# Editing a minibinder against a PIN domain nuclease

The target is a PIN domain nuclease from the Bacteroidota/Chlorobiota group.

Target sequence: MIAADTNILARFLVRDVEEQARKVKELVDNGAILYINEVVLSELSWVIQKMYGYTKEEFVWAIDFLFETEGFYFFDQVIVKRALSDFLNTTADFSDCLINQININQGVETITFDKKASKLKGMQLLK

Starting binder sequence: DDDEDFDDFDFGDFLDEVDDADDLEALARLFERLMRVLKKAARRLGRPVSERSLDRFQSWVEIFLLADDTERNIRSAANAIKKFARRMRERLSQ

Modelled complex:
Amino acid sequence: MIAADTNILARFLVRDVEEQARKVKELVDNGAILYINEVVLSELSWVIQKMYGYTKEEFVWAIDFLFETEGFYFFDQVIVKRALSDFLNTTADFSDCLINQININQGVETITFDKKASKLKGMQLLK
Amino acid sequence: DDDEDFDDFDFGDFLDEVDDADDLEALARLFERLMRVLKKAARRLGRPVSERSLDRFQSWVEIFLLADDTERNIRSAANAIKKFARRMRERLSQ
């Protein structure tokens, strides 16, 4: 198992540099398992949406694609799936959805000044 | 097939054909047929998603089709195609 940096995942998904996308696929085809931690996943969400112009739904579909692909291992598949669901059903950014689900998994609530994030079930607006 | 409209496209039969496919080449042909129908709908109606979004989804599903022709990889490709098809069917029904 080896950890993937954000640019490895972005190249694989966006495929704008075909040689690099091919190298990532070859690595996985040869039996590598790429570990994806919560920091990388949060950064990936920002990169592909803001830098590459992908829609919210395209980001969700990209992560679902990685779930169906052998060779990708998330830090917590249940937390990620719940965060993706919250992301589709609210106006909160994916990073807030991920923060919320990580904190729920630890048995704690999250306070925030962000009105959009406070709509998430694990979060409360601090007045 | 070349003139197949999404109104004439039977998603149920398509999903059954995917389940019956014996290799990645058969799955690739089925997926290509689906993509022709969806891209035509996107160009004419702007639905289920934009043609740009379809190109992105196509490139991801095609990664499964570039794998070795093993039973596990055939199953994974079929699952990816079915999941994609079900999402597009759902969007077309809205």
């Amino acid at each position: 198992m080896i950890a993937a940096d954000t640019n490895i995942l972005a190249r694989f998904l966006v495929r704008d540099v075909e040689e690099q996308a091919r190298k990532v696929k070859e690595l996985v085809d040869n039996g590598a398992i790429l570990y994806i931690n919560e920091v990388v996943l949060s950064e990936l969400s920002w990169v592909i949406q803001k830098m590459y112009g992908y829609t919210k739904e395209e980001f969700v579909w990209a992560i679902d694609f990685l779930f169906e692909t052998e060779g990708f291992y998330f830090f917590d598949q249940v937390i990620v799936k719940r965060a993706l669901s919250d992301f589709l059903n609210t106006t909160a950014d994916f990073s807030d959805c991920l923060i919320n689900q990580i904190n729920i998994n630890q048995g704690v609530e999250t306070i925030t000044f962000d009105k959009k994030a406070s709509k998430l079930k694990g979060m409360q607006l601090l007045k | 097939d070349d003139d197949e409209d999404f109104d004439d496209f039977d998603f149920g039969d398509f999903l059954d054909e995917v389940d019956d496919a014996d290799d990645l080449e058969a799955l690739a042909r089925l997926f290509e047929r689906l993509m022709r129908v969806l891209k035509k709908a996107a160009r004419r109606l702007g639905r289920p998603v934009s043609e740009r979004s379809l190109d992105r989804f196509q490139s991801w599903v095609e990664i499964f089709l570039l794998a070795d022709d093993t039973e596990r990889n055939i199953r994974s490709a079929a699952n990816a195609i079915k999941k994609f098809a079900r999402r597009m069917r759902e969007r077309l029904s809205q």

Every structure and outcome described here comes from a computational prediction of the complex, and none is measured.

1. Changing the binder's Ser59 to Phe, Trp60 to Gln and Lys83 to Leu gives a variant that comes out ahead in the prediction. On helix 3, Phe59 covers target Leu13, Val14 and Arg15, where serine only grazed Arg15. Gln60 gives up much of tryptophan's packing but hydrogen-bonds to target Trp61. On helix 4, Leu83 trades a salt bridge with target Glu68 for nonpolar contact with Phe65. The new packing may outweigh the losses, and all three edits enter the parent sequence, on which the next variant is built.

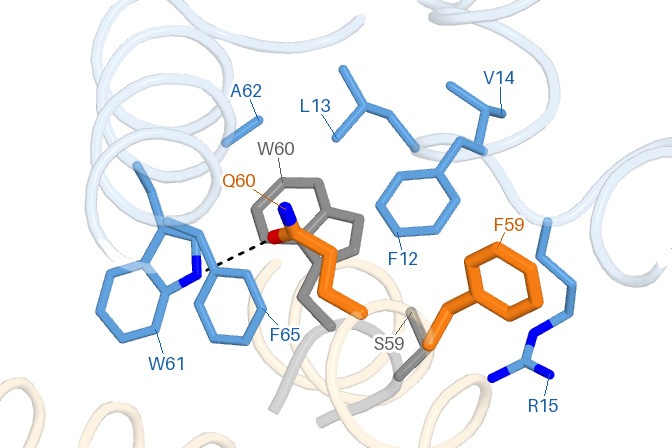
Trp60 to Gln and Ser59 to Phe near target Leu13, Arg15 and Trp61, with old side chains gray, new ones orange and target residues blue. These views use one predicted model apiece and draw its polar contacts as dashes; a bond that most other predictions lack is treated as absent in the text.

2. With Val61 to Ile and Ser76 to Asn, the prediction falls far behind the parent sequence. Ile61 rests on target Phe65 as valine did, and Asn76 just brushes target Glu70. Elsewhere, binder Phe59 loses its packing against target Leu13 and Val14, which may reflect an unfavorable shift of helix 3. Neither edit is kept.

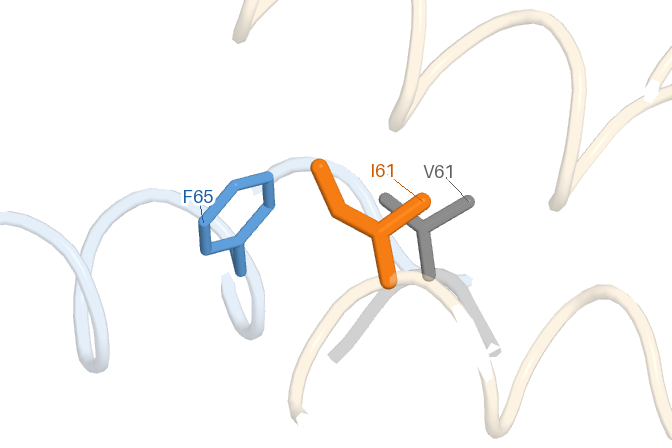
Val61 to Ile beside target Phe65.

3. Asp13 to Ala, Glu62 to Asp and Asn73 to Asp come out far behind and are dropped. The binder cannot be placed reliably, so only the old contacts offer clues. Shortening Glu62 could break its salt bridge with target Arg15, while Asp73 would put a negative charge near target Asp29.

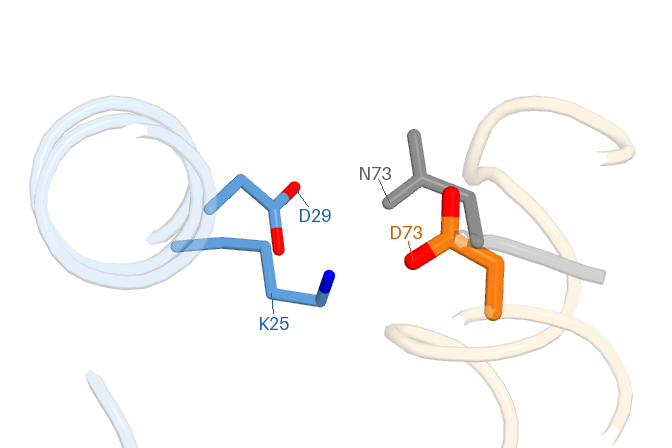
Asn73 to Asp with target Lys25 and Asp29.

4. Pairing Val61 to Ile with Phe64 to His leaves the variant behind in the prediction. Ile61 still meets target Phe65. Binder Phe64 lay against target Lys25, Phe65 and Thr69, whereas the smaller, more polar histidine retains only Thr69. Losing that packing without forming a hydrogen bond in its place may be the cost. The parent sequence stands.

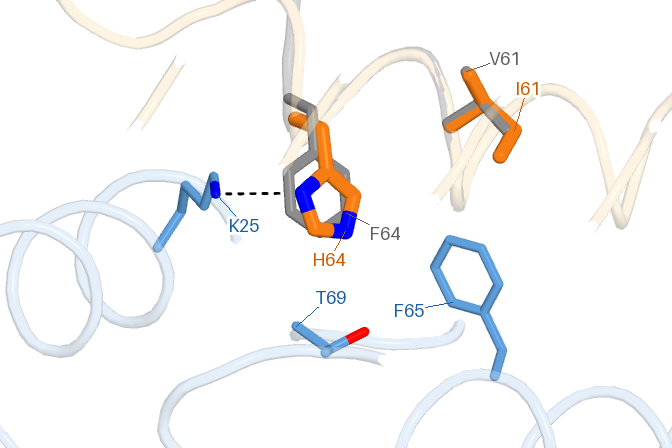
Phe64 to His and Val61 to Ile near target Lys25, Phe65 and Thr69.

5. Phe57 to Met and Asn73 to Asp put the variant far behind, with no dependable model of the complex, and both are discarded. Phe57 had packed against target Glu58 and Trp61. Both variants carrying Asp73 lack a reliable placement, which suggests repulsion from target Asp29, although neither tests that edit alone.

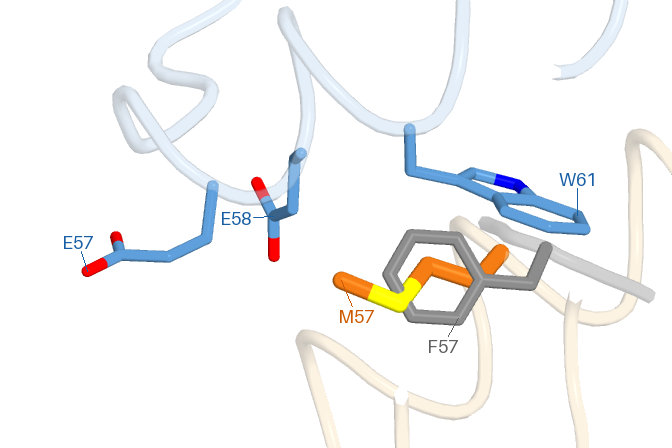
Phe57 to Met with target Glu57, Glu58 and Trp61.

6. The combination of Phe64 to Trp, Leu66 to Tyr and Leu83 to His lands far behind and is set aside. Its position on the target is too uncertain to show new contacts. Tryptophan might crowd the site at target Lys25, Phe65 and Thr69, tyrosine might fit poorly by target Arg22, or histidine might suit target Phe65 less well than leucine did.

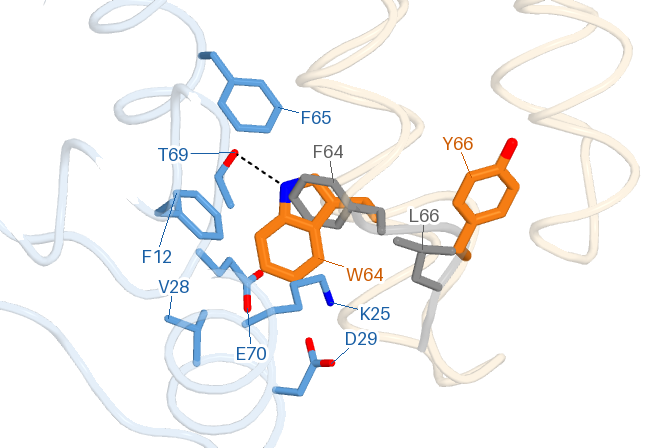
Phe64 to Trp and Leu66 to Tyr near target Lys25, Phe65 and Thr69.

7. Phe64 to His together with Ser76 to Asn comes out ahead in the prediction. His64 again gives up some of phenylalanine's packing, but now hydrogen-bonds to target Lys25 and Thr69. Where serine had no lasting contact, Asn76 lies against target Thr69 and Glu70 and bonds to the Glu70 backbone. Each edit fell behind when paired with Ile61, so their value appears to depend on their neighbors, perhaps through a shared polar network. Both join the parent sequence.

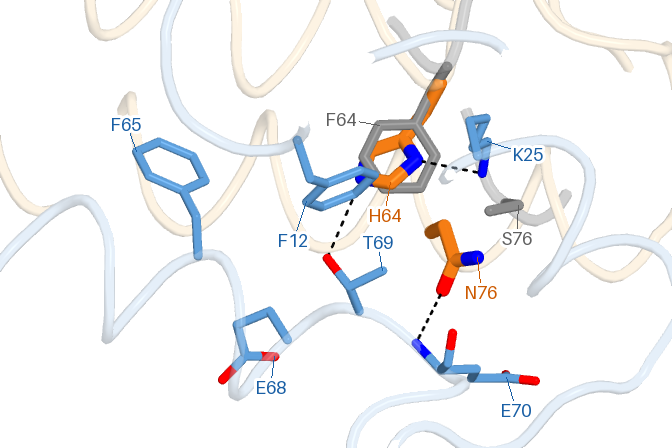
Phe64 to His and Ser76 to Asn by target Lys25, Thr69 and Glu70.

8. A variant with Phe57 to Met and Asn79 to Arg moves ahead and becomes the parent sequence. Met57 keeps contact with target Trp61 while leaving Glu58. Asn79 only skimmed target Glu68, but the long, positive arginine forms a salt bridge with target Glu70, plausibly a good match for this acidic patch. Methionine is tolerated here, which adds to the suspicion that Asp73 caused the trouble in variant 5.

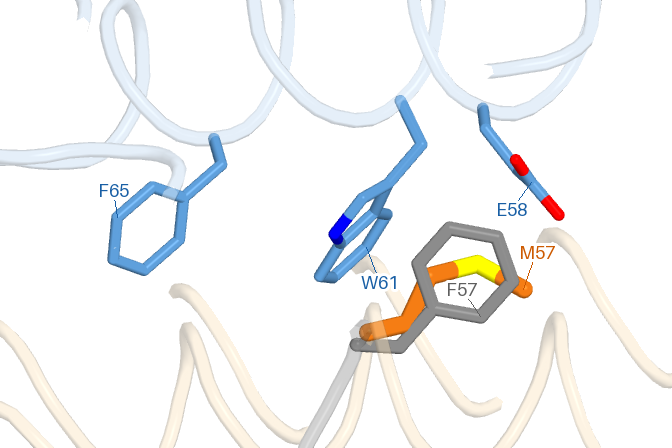
Phe57 to Met beside target Glu58, Trp61 and Phe65.

9. Arg56 to Asn and Arg79 to Glu send the prediction far behind, and neither is retained. No trustworthy arrangement of the complex emerges. Arg56 had hydrogen-bonded to the target backbone at Tyr52 and Gly53, leaned on Tyr54 and paired with Glu58, a span asparagine is unlikely to cover. Glu79 probably turns attraction to target Glu70 into repulsion.

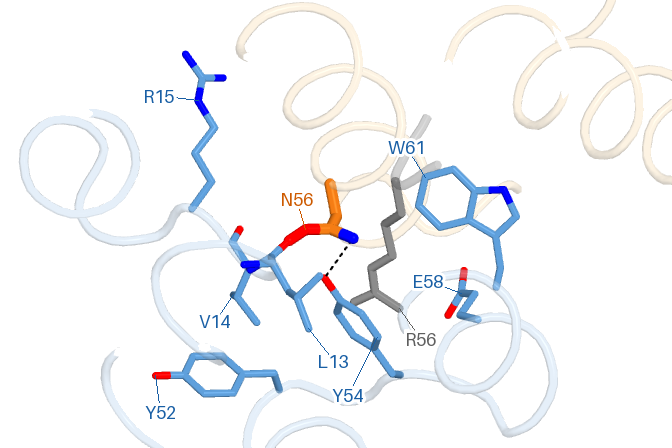
Arg56 to Asn near target Tyr52, Tyr54 and Glu58.

10. Combining Arg56 to Asn, Ala80 to Gly and Leu83 to Trp leaves the variant far behind. Asn56 touches target Tyr54 and hydrogen-bonds to Glu58, but lacks arginine's salt bridge and backbone bonds. Gly80 all but loses alanine's contact with target Phe65, while Trp83 adds Phe65 to leucine's partners. The larger ring apparently does not compensate, and the parent sequence is unchanged.

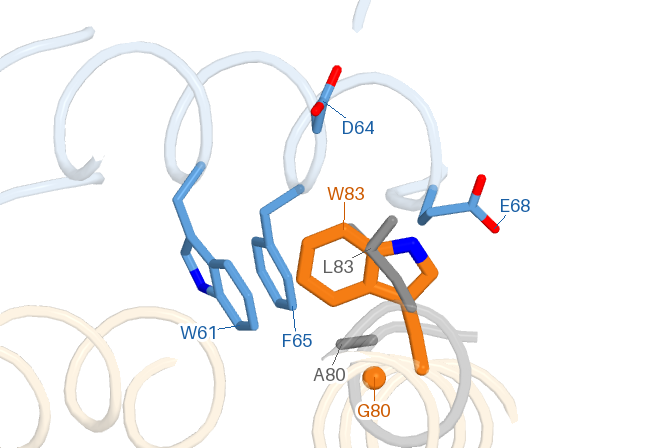
Leu83 to Trp and Ala80 to Gly with target Trp61, Asp64, Phe65 and Glu68.

11. After Arg56 to Ala and Phe59 to Leu, the design comes out far behind, so both edits are dropped. Alanine keeps none of arginine's contacts. Leu59 still lies against target Arg15, but its backbone no longer hydrogen-bonds to that residue. Binder Arg52 picks up a bond to the backbone of target Gly53, seemingly too little to replace Arg56.

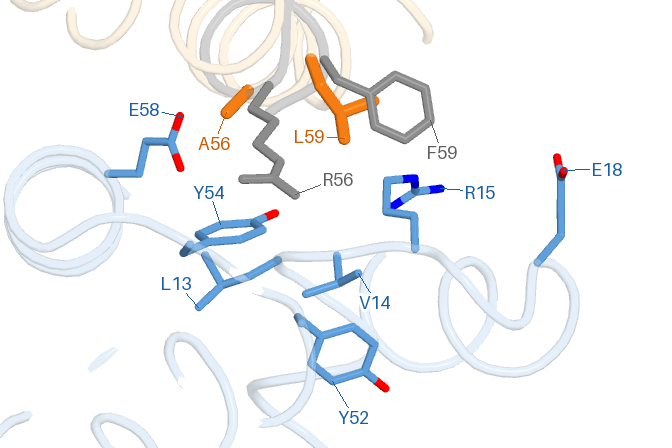
Arg56 to Ala and Phe59 to Leu near target Arg15, Tyr54 and Glu58.

12. Arg56 to Thr with His64 to Val finishes far behind and is not carried forward. Thr56 reaches target Tyr54 and Glu58 without the salt bridge or backbone bonds. Val64 retains packing against target Phe65, but its side chain cannot hydrogen-bond to Lys25 or Thr69. Every replacement of Arg56 has fared badly, always alongside other edits, which suggests that its length and charge matter.

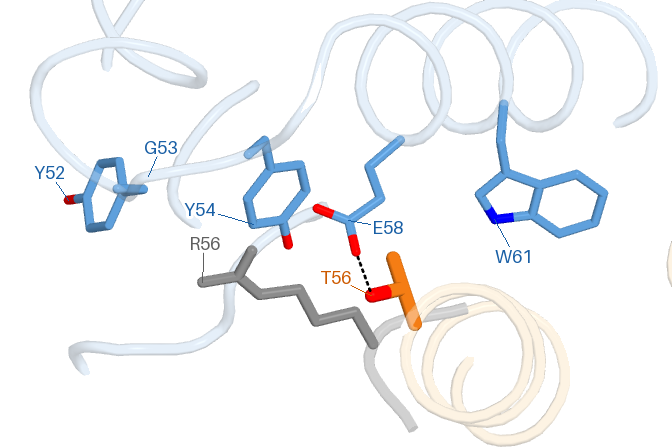
Arg56 to Thr with target Tyr52, Gly53, Tyr54 and Glu58.

13. Val61 to Ile, Glu71 to Pro and Arg87 to Ser come out ahead in the prediction, and all enter the parent sequence. Ile61 touches target Trp61 just as valine did, position 71 stays clear of the target, and Ser87 gives up a salt bridge with target Asp64. These contacts do not explain the gain. Ile61 met target Phe65 in variants 2 and 4, so its changed surroundings may matter.

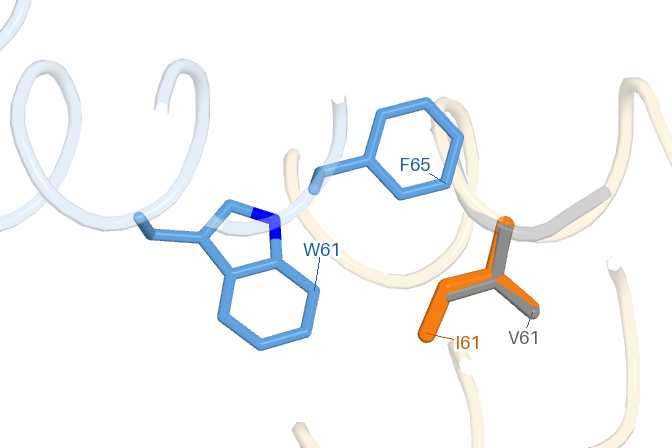
Val61 to Ile by target Trp61 and Phe65.

14. The prediction places Asn76 to Arg plus Leu83 to Phe far behind. Arg76 forms salt bridges with target Asp29 and Glu70, but loses asparagine's backbone bond and sits close to the positive target Lys25. Phe83 adds contact with target Phe65, while binder His64 loses its hydrogen bond to target Thr69. Repulsion and a disturbed polar network may outweigh the additions. Neither edit stays.

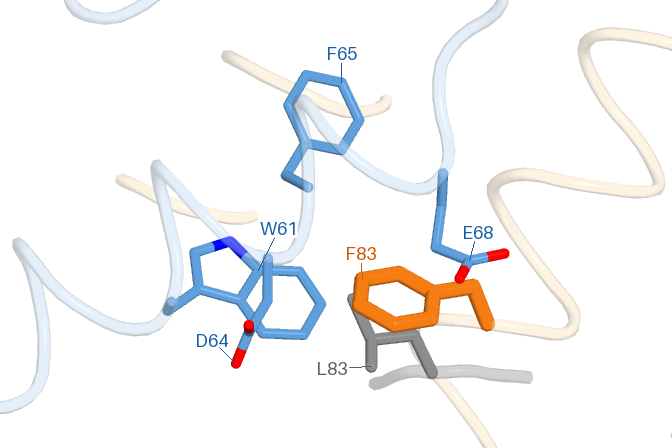
Leu83 to Phe near target Trp61, Asp64, Phe65 and Glu68.

15. Phe84 to Leu and Arg91 to Val come out about level with the parent sequence, which is retained. Leu84 scarcely reaches target Trp61, where phenylalanine had packed, and Val91 loses arginine's contact with target Glu57. Those contacts therefore seem to contribute little.

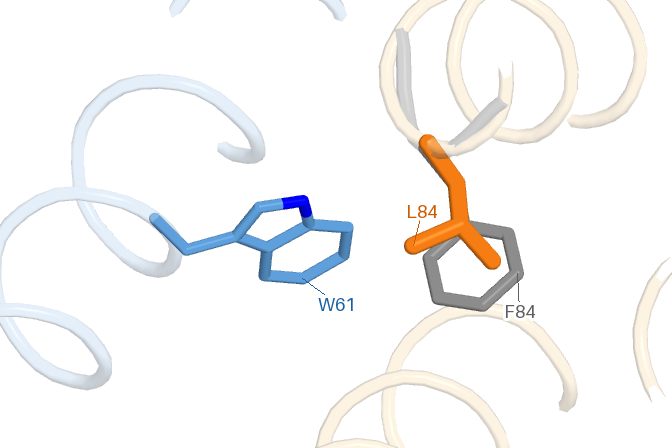
Phe84 to Leu beside target Trp61.

16. Making Asp22 to Glu, Gly46 to Arg and Phe84 to Leu leaves the prediction roughly unchanged, and the edits are not adopted. Binder positions 22 and 46 lie in loops and have no steady hold on the target before or after. Leu84 again loosens contact with target Trp61, supporting the idea that a ring is optional here.

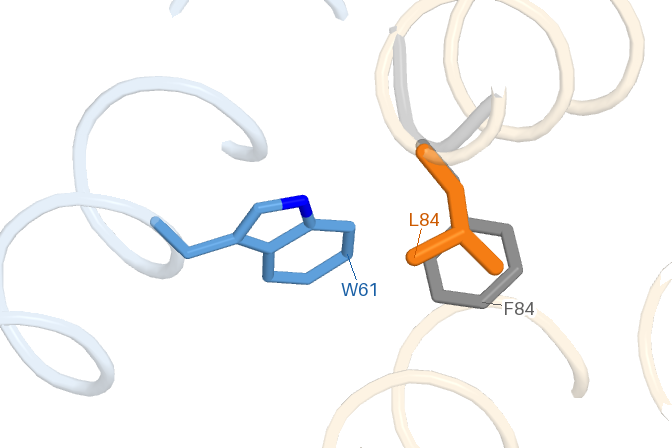
Phe84 to Leu with target Trp61.

17. With Glu62 to Ile and Ala80 to Leu, the variant falls far behind and is discarded. Ile62 loses glutamate's faint contact with target Arg15. Leu80 keeps target Phe65 and adds Glu68, but binder Phe59 and Ile63 lose their hold on target Arg15 and Phe12, respectively. Extra bulk at position 80 may shift the binder, or the negative charge near Arg15 may be missed.

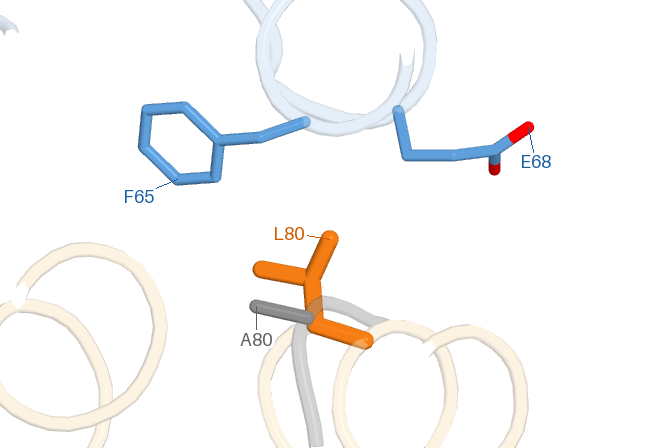
Ala80 to Leu near target Phe65 and Glu68.

The best design overall is variant 13, which carries the edits from variants 1, 7 and 8 along with its own. It comes out far ahead of the starting binder in the prediction, with a confidently modelled interface.

Final binder sequence: DDDEDFDDFDFGDFLDEVDDADDLEALARLFERLMRVLKKAARRLGRPVSERSLDRMQFQIEIHLLADDTPRNIRNAARAIKLFARSMRERLSQ

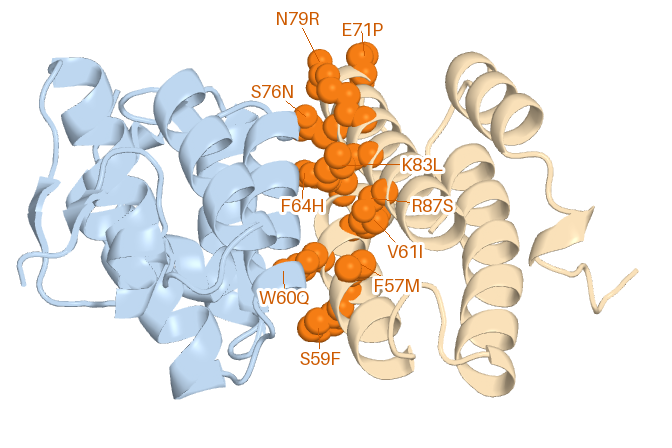
The final complex, with the target pale blue, the binder pale orange and side chains that differ from the start as orange spheres.

The predictions favor a binder whose helices 3 and 4 cover target Trp61 and Phe65 with small or medium nonpolar side chains: Met57, Ile61, Ala80 and Leu83. Beside these, binder Gln60 hydrogen-bonds to target Trp61 and the Leu13 backbone, while binder Phe59 and Ile63 pack around target Arg15.

On one flank, they favor a long, positive Arg56 that reaches both target Glu58 and the backbone of Tyr52 and Gly53. On the other, they favor hydrogen bonds from binder His64, Asn73 and Asn76 to the target's Lys25, Thr69 and Glu70, with binder Arg72, Arg75 and Arg79 pairing with that glutamate. Binder positions 84 and 91 appear more forgiving.

They disfavor variants that shorten Arg56, put acids at binder positions 73 or 79, put arginine at 76, or add bulk at 80 or 83, even when new contacts form. Because the edits always come in groups, each of these preferences is an inference from combinations.